# Nanobody variants against a Staphylococcus ArsR/SmtB regulator

The target is a metalloregulator ArsR/SmtB family transcription factor from Staphylococcus.

Target sequence: MYYMYEDFADNILLIGHKTRLTMLIELSSGISLPAGELAKLAGVKPQTASEHLSKLVEANLISVNTWGRHRYYKIDNDKVVDAINALSVISPPMSSKSLKETTKKEKLSY

Starting nanobody, numbered sequentially along the chain: EVQLVESGGGVVQPGGSLRLSCAASGFTYSDAPSTWYRQAAGIERELIARIIDDGSIKLVDSVKGRFTISRDNSENTMYLQMNSLRAEDTGLYYCAKIYLPESGDSELIWGQGTLVTVSS

The predicted pose of the binder on its target:
Amino acid sequence: MYYMYEDFADNILLIGHKTRLTMLIELSSGISLPAGELAKLAGVKPQTASEHLSKLVEANLISVNTWGRHRYYKIDNDKVVDAINALSVISPPMSSKSLKETTKKEKLSY
Amino acid sequence: EVQLVESGGGVVQPGGSLRLSCAASGFTYSDAPSTWYRQAAGIERELIARIIDDGSIKLVDSVKGRFTISRDNSENTMYLQMNSLRAEDTGLYYCAKIYLPESGDSELIWGQGTLVTVSS
Repeated sequence: MYYMYEDFADNILLIGHKTRLTMLIELSSGISLPAGELAKLAGVKPQTASEHLSKLVEANLISVNTWGRHRYYKIDNDKVVDAINALSVISPPMSSKSLKETTKKEKLSY
Repeated sequence: EVQLVESGGGVVQPGGSLRLSCAASGFTYSDAPSTWYRQAAGIERELIARIIDDGSIKLVDSVKGRFTISRDNSENTMYLQMNSLRAEDTGLYYCAKIYLPESGDSELIWGQGTLVTVSS
């Protein structure tokens, strides 16, 4: 067995943050996105997004590519994608909504 | 002006083929990642295919073996070849590409979409 419980716990704490989880979910489709787009999707300011993205890069949960002055991010490791997808599945679909969102009961399918 | 223009959509029988094009205008098509999305009526846009800077390709399982994505930088165009089309492939198809200007911020550029109808 493995003696990497501290690294595992650190990754769990990184993934468990609302902003970072949102970014990981968006990237789990396989898309590459620039920091500004990830900021919009996560509902945060660009500087805040950059700080979160740096943490995810340092933890090797995402990778960054540079093109001139530009940076864009993706998930290279399919095991990370599998982990994000698995976490999404264990959240009950009907209770995945927050308390406020659940009381709003959104539409069915169209 | 910087834009992406999709073309090649239309009405096709089940089992037929279509080739979609995504042409860049106002910027040079780079190796930066490019994607195809589709949107069926009443549901969210879904990513179906991508090609990234090293040329590697990913497609969602529902289109693997039937669709192929490619890029021709000399023509400023990306393509989606769609074979063995099914009724569930009906929808509006969008391309998207990361735009990396010499000055200013990078951004994700979207096309207006091209309609694919697989009629039974």

All structures and binding changes described here are computed predictions, not laboratory measurements.

## Round 1: leucine 108 to aspartate

What happens when this hydrophobic CDR3 residue becomes acidic?

Result: The mutation is predicted to be harmful. Binder Leu108 rests against target Glu37, whereas the variant cannot be placed reliably. Aspartate probably brings charge repulsion as well as less packing surface. The starting design remains the current lead.

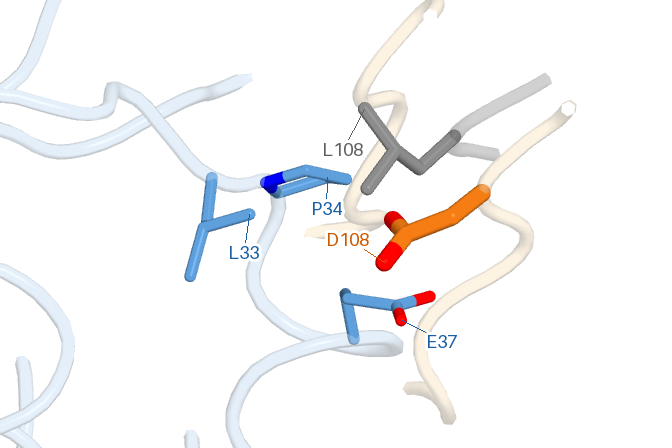
Leucine 108 to aspartate on the earlier pose, with the old side chain gray, the new one orange, and target Leu33, Pro34 and Glu37 blue. These views use one predicted model apiece and draw its polar contacts as dashes; the discussion ignores those that don't recur across predictions.

## Round 2: leucine 100 to valine, aspartate 105 to tyrosine

How does CDR3 respond to a shorter hydrophobic residue and a new ring?

Result: The pair underperforms in silico and is dropped. Binder Leu100 lies against target Trp67 and His70, while binder Asp105 only grazes that histidine. Valine may be too short to reach the rings, but the variant's pose is uncertain and either mutation could be responsible.

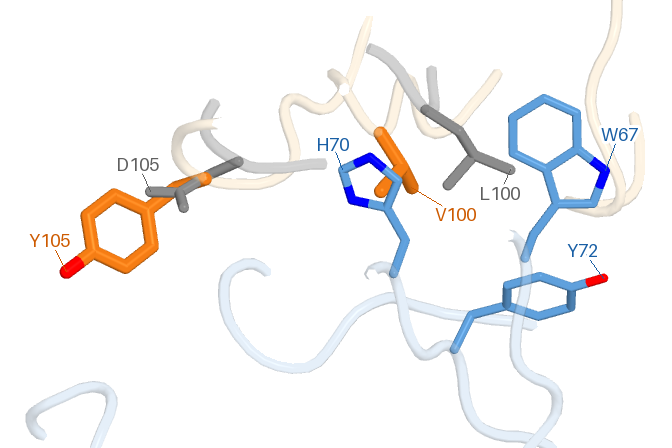
Leucine 100 to valine and aspartate 105 to tyrosine, overlaid on the earlier pose beside target Trp67, His70 and Tyr72.

## Round 3: glycine 104 to proline

Does stiffening CDR3 here matter?

Result: Proline is predicted to diminish binding and is not kept. Binder Gly104 only brushes target His70, yet the variant has no dependable placement. The loop may need backbone angles that glycine allows and proline forbids.

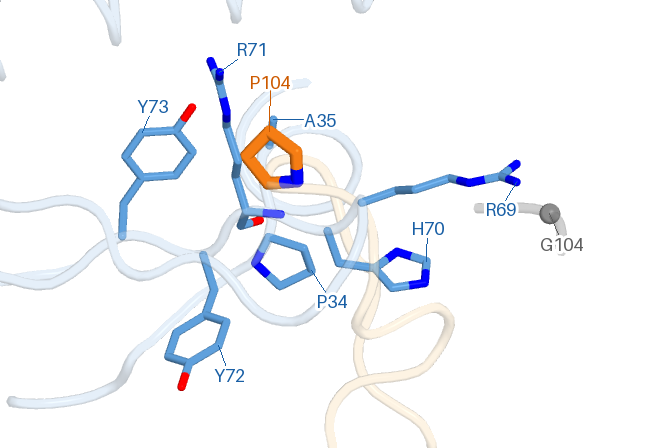
Glycine 104 to proline on the earlier pose, near target residues including Arg69, His70 and Tyr72.

## Round 4: aspartate 53 to threonine, aspartate 105 to tyrosine

What follows from removing negative charges in CDR2 and CDR3?

Result: The combination is predicted to be harmful, so the current lead stands. Binder Asp53 hydrogen-bonds to target Asn65 and Tyr72, and threonine may be a poor substitute for its carboxylate. The new contacts are uncertain, however, and binder Tyr105 could also contribute.

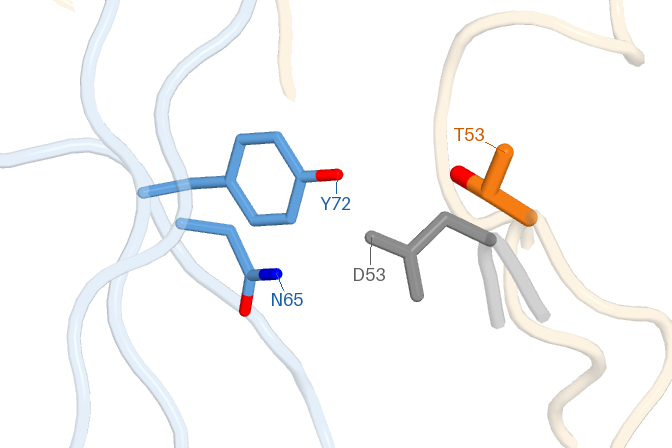
Aspartate 53 to threonine on the earlier pose, with target Asn65 and Tyr72.

## Round 5: threonine 28 to lysine, aspartate 53 to glutamate

How does a positive charge in CDR1 combine with a longer acid in CDR2?

Result: This variant outperforms the start by a wide margin in silico and becomes the current lead. Binder position 28 makes no persistent contact before or after. Binder Glu53 keeps the hydrogen bond to target Tyr72 and now also leans on that residue, though the bond to target Asn65 disappears.

Elsewhere, binder Leu100 gains contact with target Tyr72, and binder Arg50 stops packing against target Gly30. Glutamate's extra methylene may allow a closer fit around the tyrosine, but this round cannot separate the mutations.

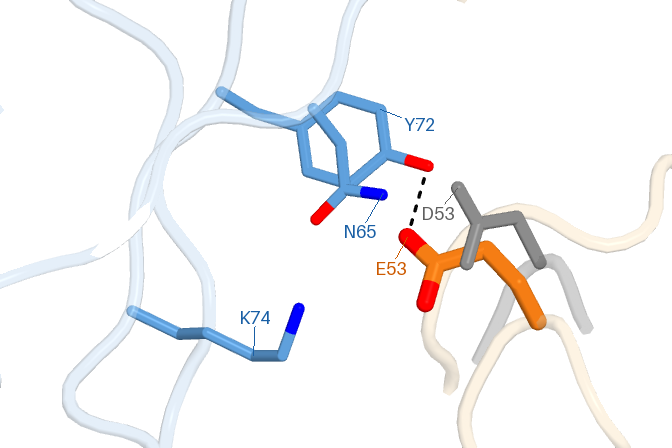
Aspartate 53 to glutamate, with target Asn65, Tyr72 and Lys74.

## Round 6: glutamate 53 to aspartate

What if the shorter CDR2 acid returns while binder Lys28 stays?

Result: The reversal is predicted to diminish binding, so Glu53 is retained. Binder Asp53 hydrogen-bonds to target Asn65 and Tyr72, but neither it nor binder Leu100 packs against that tyrosine. Binder Lys58 also loses a salt bridge to target Asp78, and binder Glu44 meets the like-charged target Glu101.

This comparison isolates position 53. Both acids carry the same charge, so reach and packing probably make the difference.

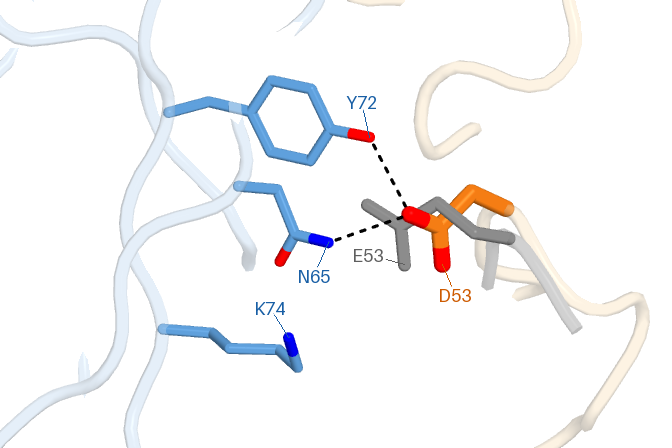
Glutamate 53 to aspartate, with target Asn65, Tyr72 and Lys74.

## Round 7: proline 101 to isoleucine, glutamate 102 to aspartate

How do these neighboring CDR3 mutations fare?

Result: They are predicted to be very harmful and are discarded. In the current lead, the backbones of binder Pro101 and Glu102 hydrogen-bond to target His70 and Arg69, respectively, and the proline also nestles against the histidine. No trustworthy pose emerges for the variant, perhaps because the loop shape supporting those bonds changes.

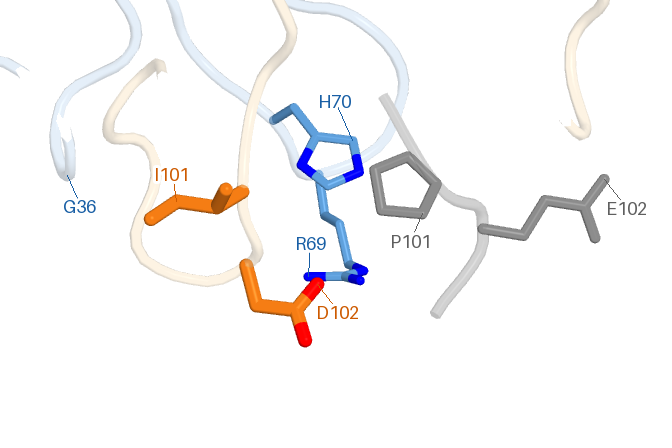
Proline 101 to isoleucine and glutamate 102 to aspartate on the earlier pose, with target Gly36, Arg69 and His70.

## Round 8: alanine 32 to aspartate, glutamate 53 to aspartate

What is the effect of placing aspartates in both CDR1 and CDR2?

Result: The variant underperforms severely in silico and is set aside, its placement unresolved. Binder Ala32 sits at the edge of target Tyr72, which binder Glu53 engages directly. Shortening Glu53 is already unfavorable alone, and a new charge near the ring may add a cost for shedding water.

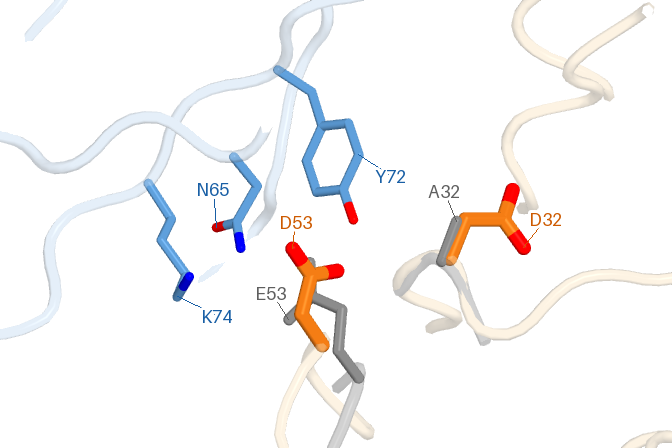
Alanine 32 to aspartate and glutamate 53 to aspartate on the earlier pose, with target Asn65, Tyr72 and Lys74.

## Round 9: leucine 100 to threonine, glycine 104 to tyrosine

What if one CDR3 position becomes more polar and another bulkier?

Result: The pair is predicted to diminish binding sharply and is not kept. Binder Leu100 contacts target Trp67, His70 and Tyr72, while the backbone of binder Gly104 bonds to target Arg69. Threonine may cover the rings poorly, or tyrosine may distort the loop. Without a reliable pose, both explanations remain open.

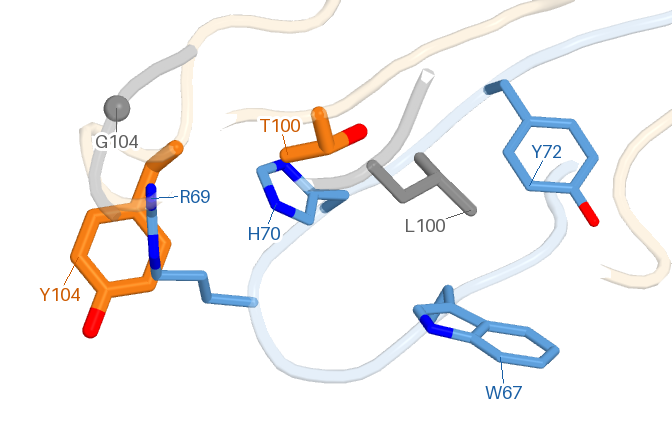
Leucine 100 to threonine and glycine 104 to tyrosine on the earlier pose, with target Trp67, Arg69, His70 and Tyr72.

## Round 10: leucine 59 to tyrosine, glycine 104 to proline

How does an aromatic residue in CDR2 pair with a proline in CDR3?

Result: Together they are predicted to be very harmful, and the current lead stays. Binder Leu59 and Gly104 hydrogen-bond through their backbones to target Ser109 and Arg69, respectively; the variant's contacts cannot be assigned. Proline is the likelier cause, since it restricts the backbone and underperforms alone in round 3.

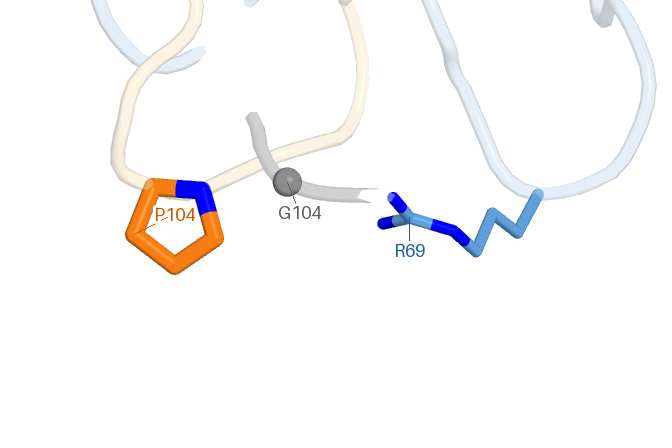
Glycine 104 to proline on the earlier pose, with target Arg69.

## Round 11: proline 33 to alanine

Does exchanging this CDR1 ring for a methyl group change anything?

Result: Alanine underperforms by a large margin in silico and is dropped. Binder Pro33 fits against target Ser32 and Tyr72, and without it the model finds no convincing arrangement. Proline probably supplies packing surface, loop rigidity or both.

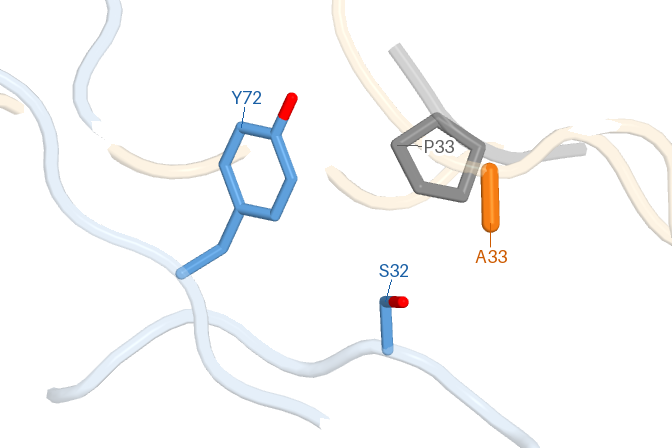
Proline 33 to alanine on the earlier pose, with target Ser32 and Tyr72.

## Round 12: proline 101 to tyrosine, leucine 108 to arginine

What do larger side chains do at these CDR3 positions?

Result: They are predicted to diminish binding greatly, and neither is retained. Binder Pro101 engages target His70, and binder Leu108 touches target Glu37. Arginine could in principle pair with that glutamate, but the variant has no settled pose. Losing the proline, as in round 7, may outweigh any attraction.

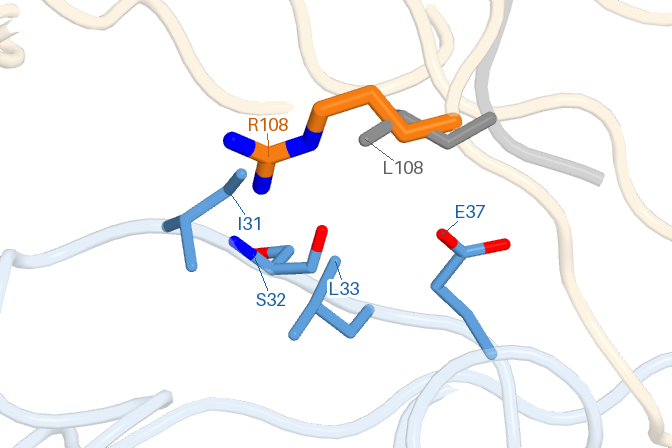
Leucine 108 to arginine on the earlier pose, with target Ile31, Ser32, Leu33 and Glu37.

## Round 13: lysine 58 to tryptophan

How does a broad aromatic group compare with lysine in CDR2?

Result: Tryptophan is predicted to be very harmful, so lysine stays. Binder Lys58 forms a salt bridge with target Asp78 and lies along target Leu108, Ser109 and Tyr110. The variant cannot be positioned with confidence. Tryptophan lacks the charge and may be too wide for this space.

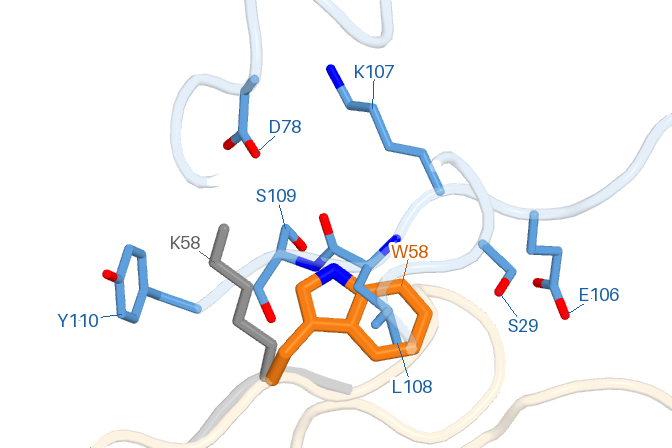
Lysine 58 to tryptophan on the earlier pose, near target residues including Asp78, Leu108, Ser109 and Tyr110.

## Round 14: leucine 59 to tyrosine, glutamate 107 to alanine

What happens when CDR2 gains a ring and CDR3 loses an acid?

Result: The pair is predicted to boost binding, and this variant becomes the current lead. Binder Tyr59 preserves leucine's backbone-to-backbone hydrogen bond with target Ser109. Binder Glu107 skims target Pro34, while its replacement lightly touches target Glu37 too. Binder Ala32 gains contact with target Trp67, and binder Arg50 with target Leu108.

Removing a negative charge near target Glu37 may ease repulsion, but neither mutation is tested alone.

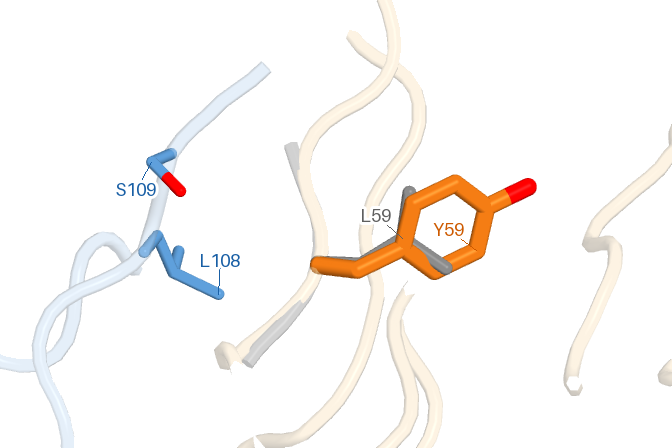
Leucine 59 to tyrosine, with target Leu108 and Ser109.

## Round 15: serine 30 to leucine, glutamate 53 to serine

How does a larger CDR1 residue combine with a smaller one in CDR2?

Result: The variant underperforms heavily in silico and is discarded. Binder Ser30 rests against target Trp67. In the current lead, binder Glu53 hydrogen-bonds to target Asn65 and Tyr72, presses against that tyrosine and forms a salt bridge with target Lys74. Serine probably lacks the reach and charge for this role, though the new pose is uncertain and leucine could also crowd the tryptophan.

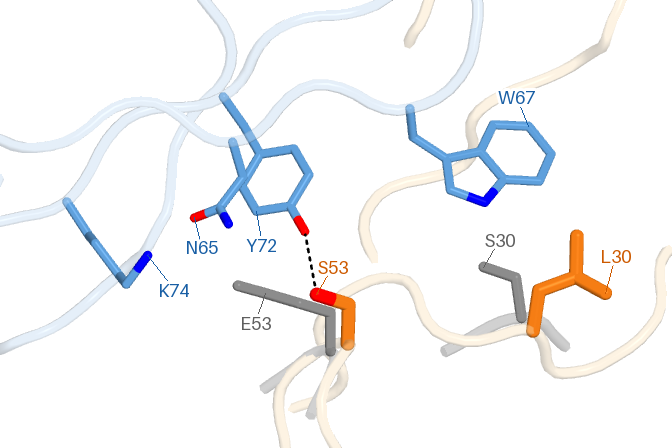
Serine 30 to leucine and glutamate 53 to serine, with target Asn65, Trp67, Tyr72 and Lys74.

## Round 16: lysine 28 to threonine

What does restoring the starting residue at this CDR1 position do?

Result: The mutation is predicted to be helpful and is kept. Binder Lys28 has no lasting contact, and Thr28 only grazes target Trp67. The larger change is next door, where binder Tyr29 now lies against target Trp67 and Tyr72 and hydrogen-bonds to the latter.

Meanwhile, binder Ala32 and Ile98 lose their packing against target Trp67 and Ser32, respectively, and binder Glu53 loses its salt bridge to target Lys74. Threonine may act indirectly, favoring a CDR1 shape that presents Tyr29.

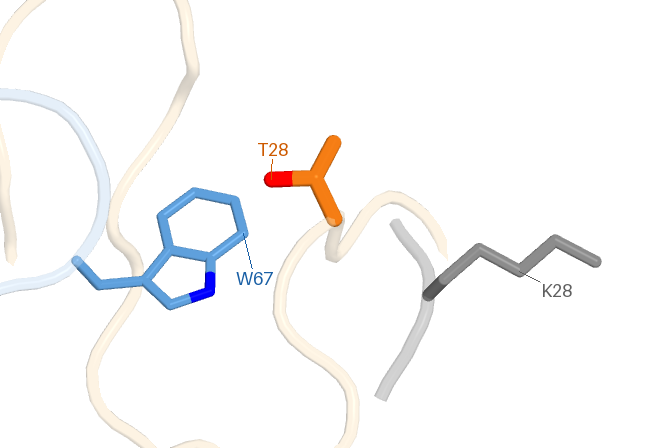
Lysine 28 to threonine beside target Trp67, with the old binder overlaid on the new pose.

## The overall best design

The round 16 variant ranks highest and far outperforms the start in silico. It carries aspartate 53 to glutamate, leucine 59 to tyrosine and glutamate 107 to alanine.

Final sequence: EVQLVESGGGVVQPGGSLRLSCAASGFTYSDAPSTWYRQAAGIERELIARIIEDGSIKYVDSVKGRFTISRDNSENTMYLQMNSLRAEDTGLYYCAKIYLPESGDSALIWGQGTLVTVSS

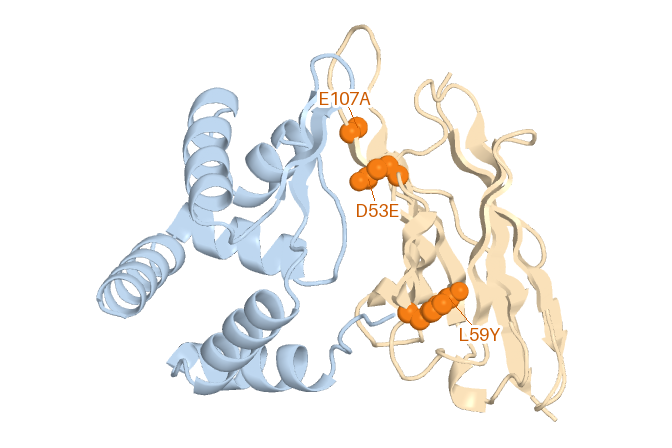
The whole final complex, with the target pale blue, the binder pale orange and side chains that differ from the start as orange spheres.

## What this target wants from a binder

The predictions favor covering target Trp67, His70 and Tyr72 with aromatic or hydrophobic side chains, here binder Tyr29, Pro33 and Leu100. Beside this patch, they prefer glutamate at binder position 53, long enough to both bond to and pack against target Tyr72, and threonine over lysine at binder position 28.

In CDR3, they favor keeping Pro101 and Gly104 in a loop whose backbone bonds to target Arg69 and His70. Binder Leu108 supplies nonpolar contact with target Ile31, Leu33 and Glu37, and framework Tyr37 and Leu47 also cover that isoleucine.

Toward the target's C-terminus, they favor a slender, positive Lys58 on the binder, paired with target Asp78. Binder Tyr59, Asp61, Ser62 and Lys64 add hydrogen bonds along the target's tail. The predicted benefit of binder Tyr59 and Ala107 is established only as a pair.

On the binder, the predictions argue against alanine at 33, aspartate at 53 or 108, tryptophan at 58 and proline at 104. Shrinking Leu100 or replacing Pro101 also looks unfavorable, though that evidence comes only from combined mutations.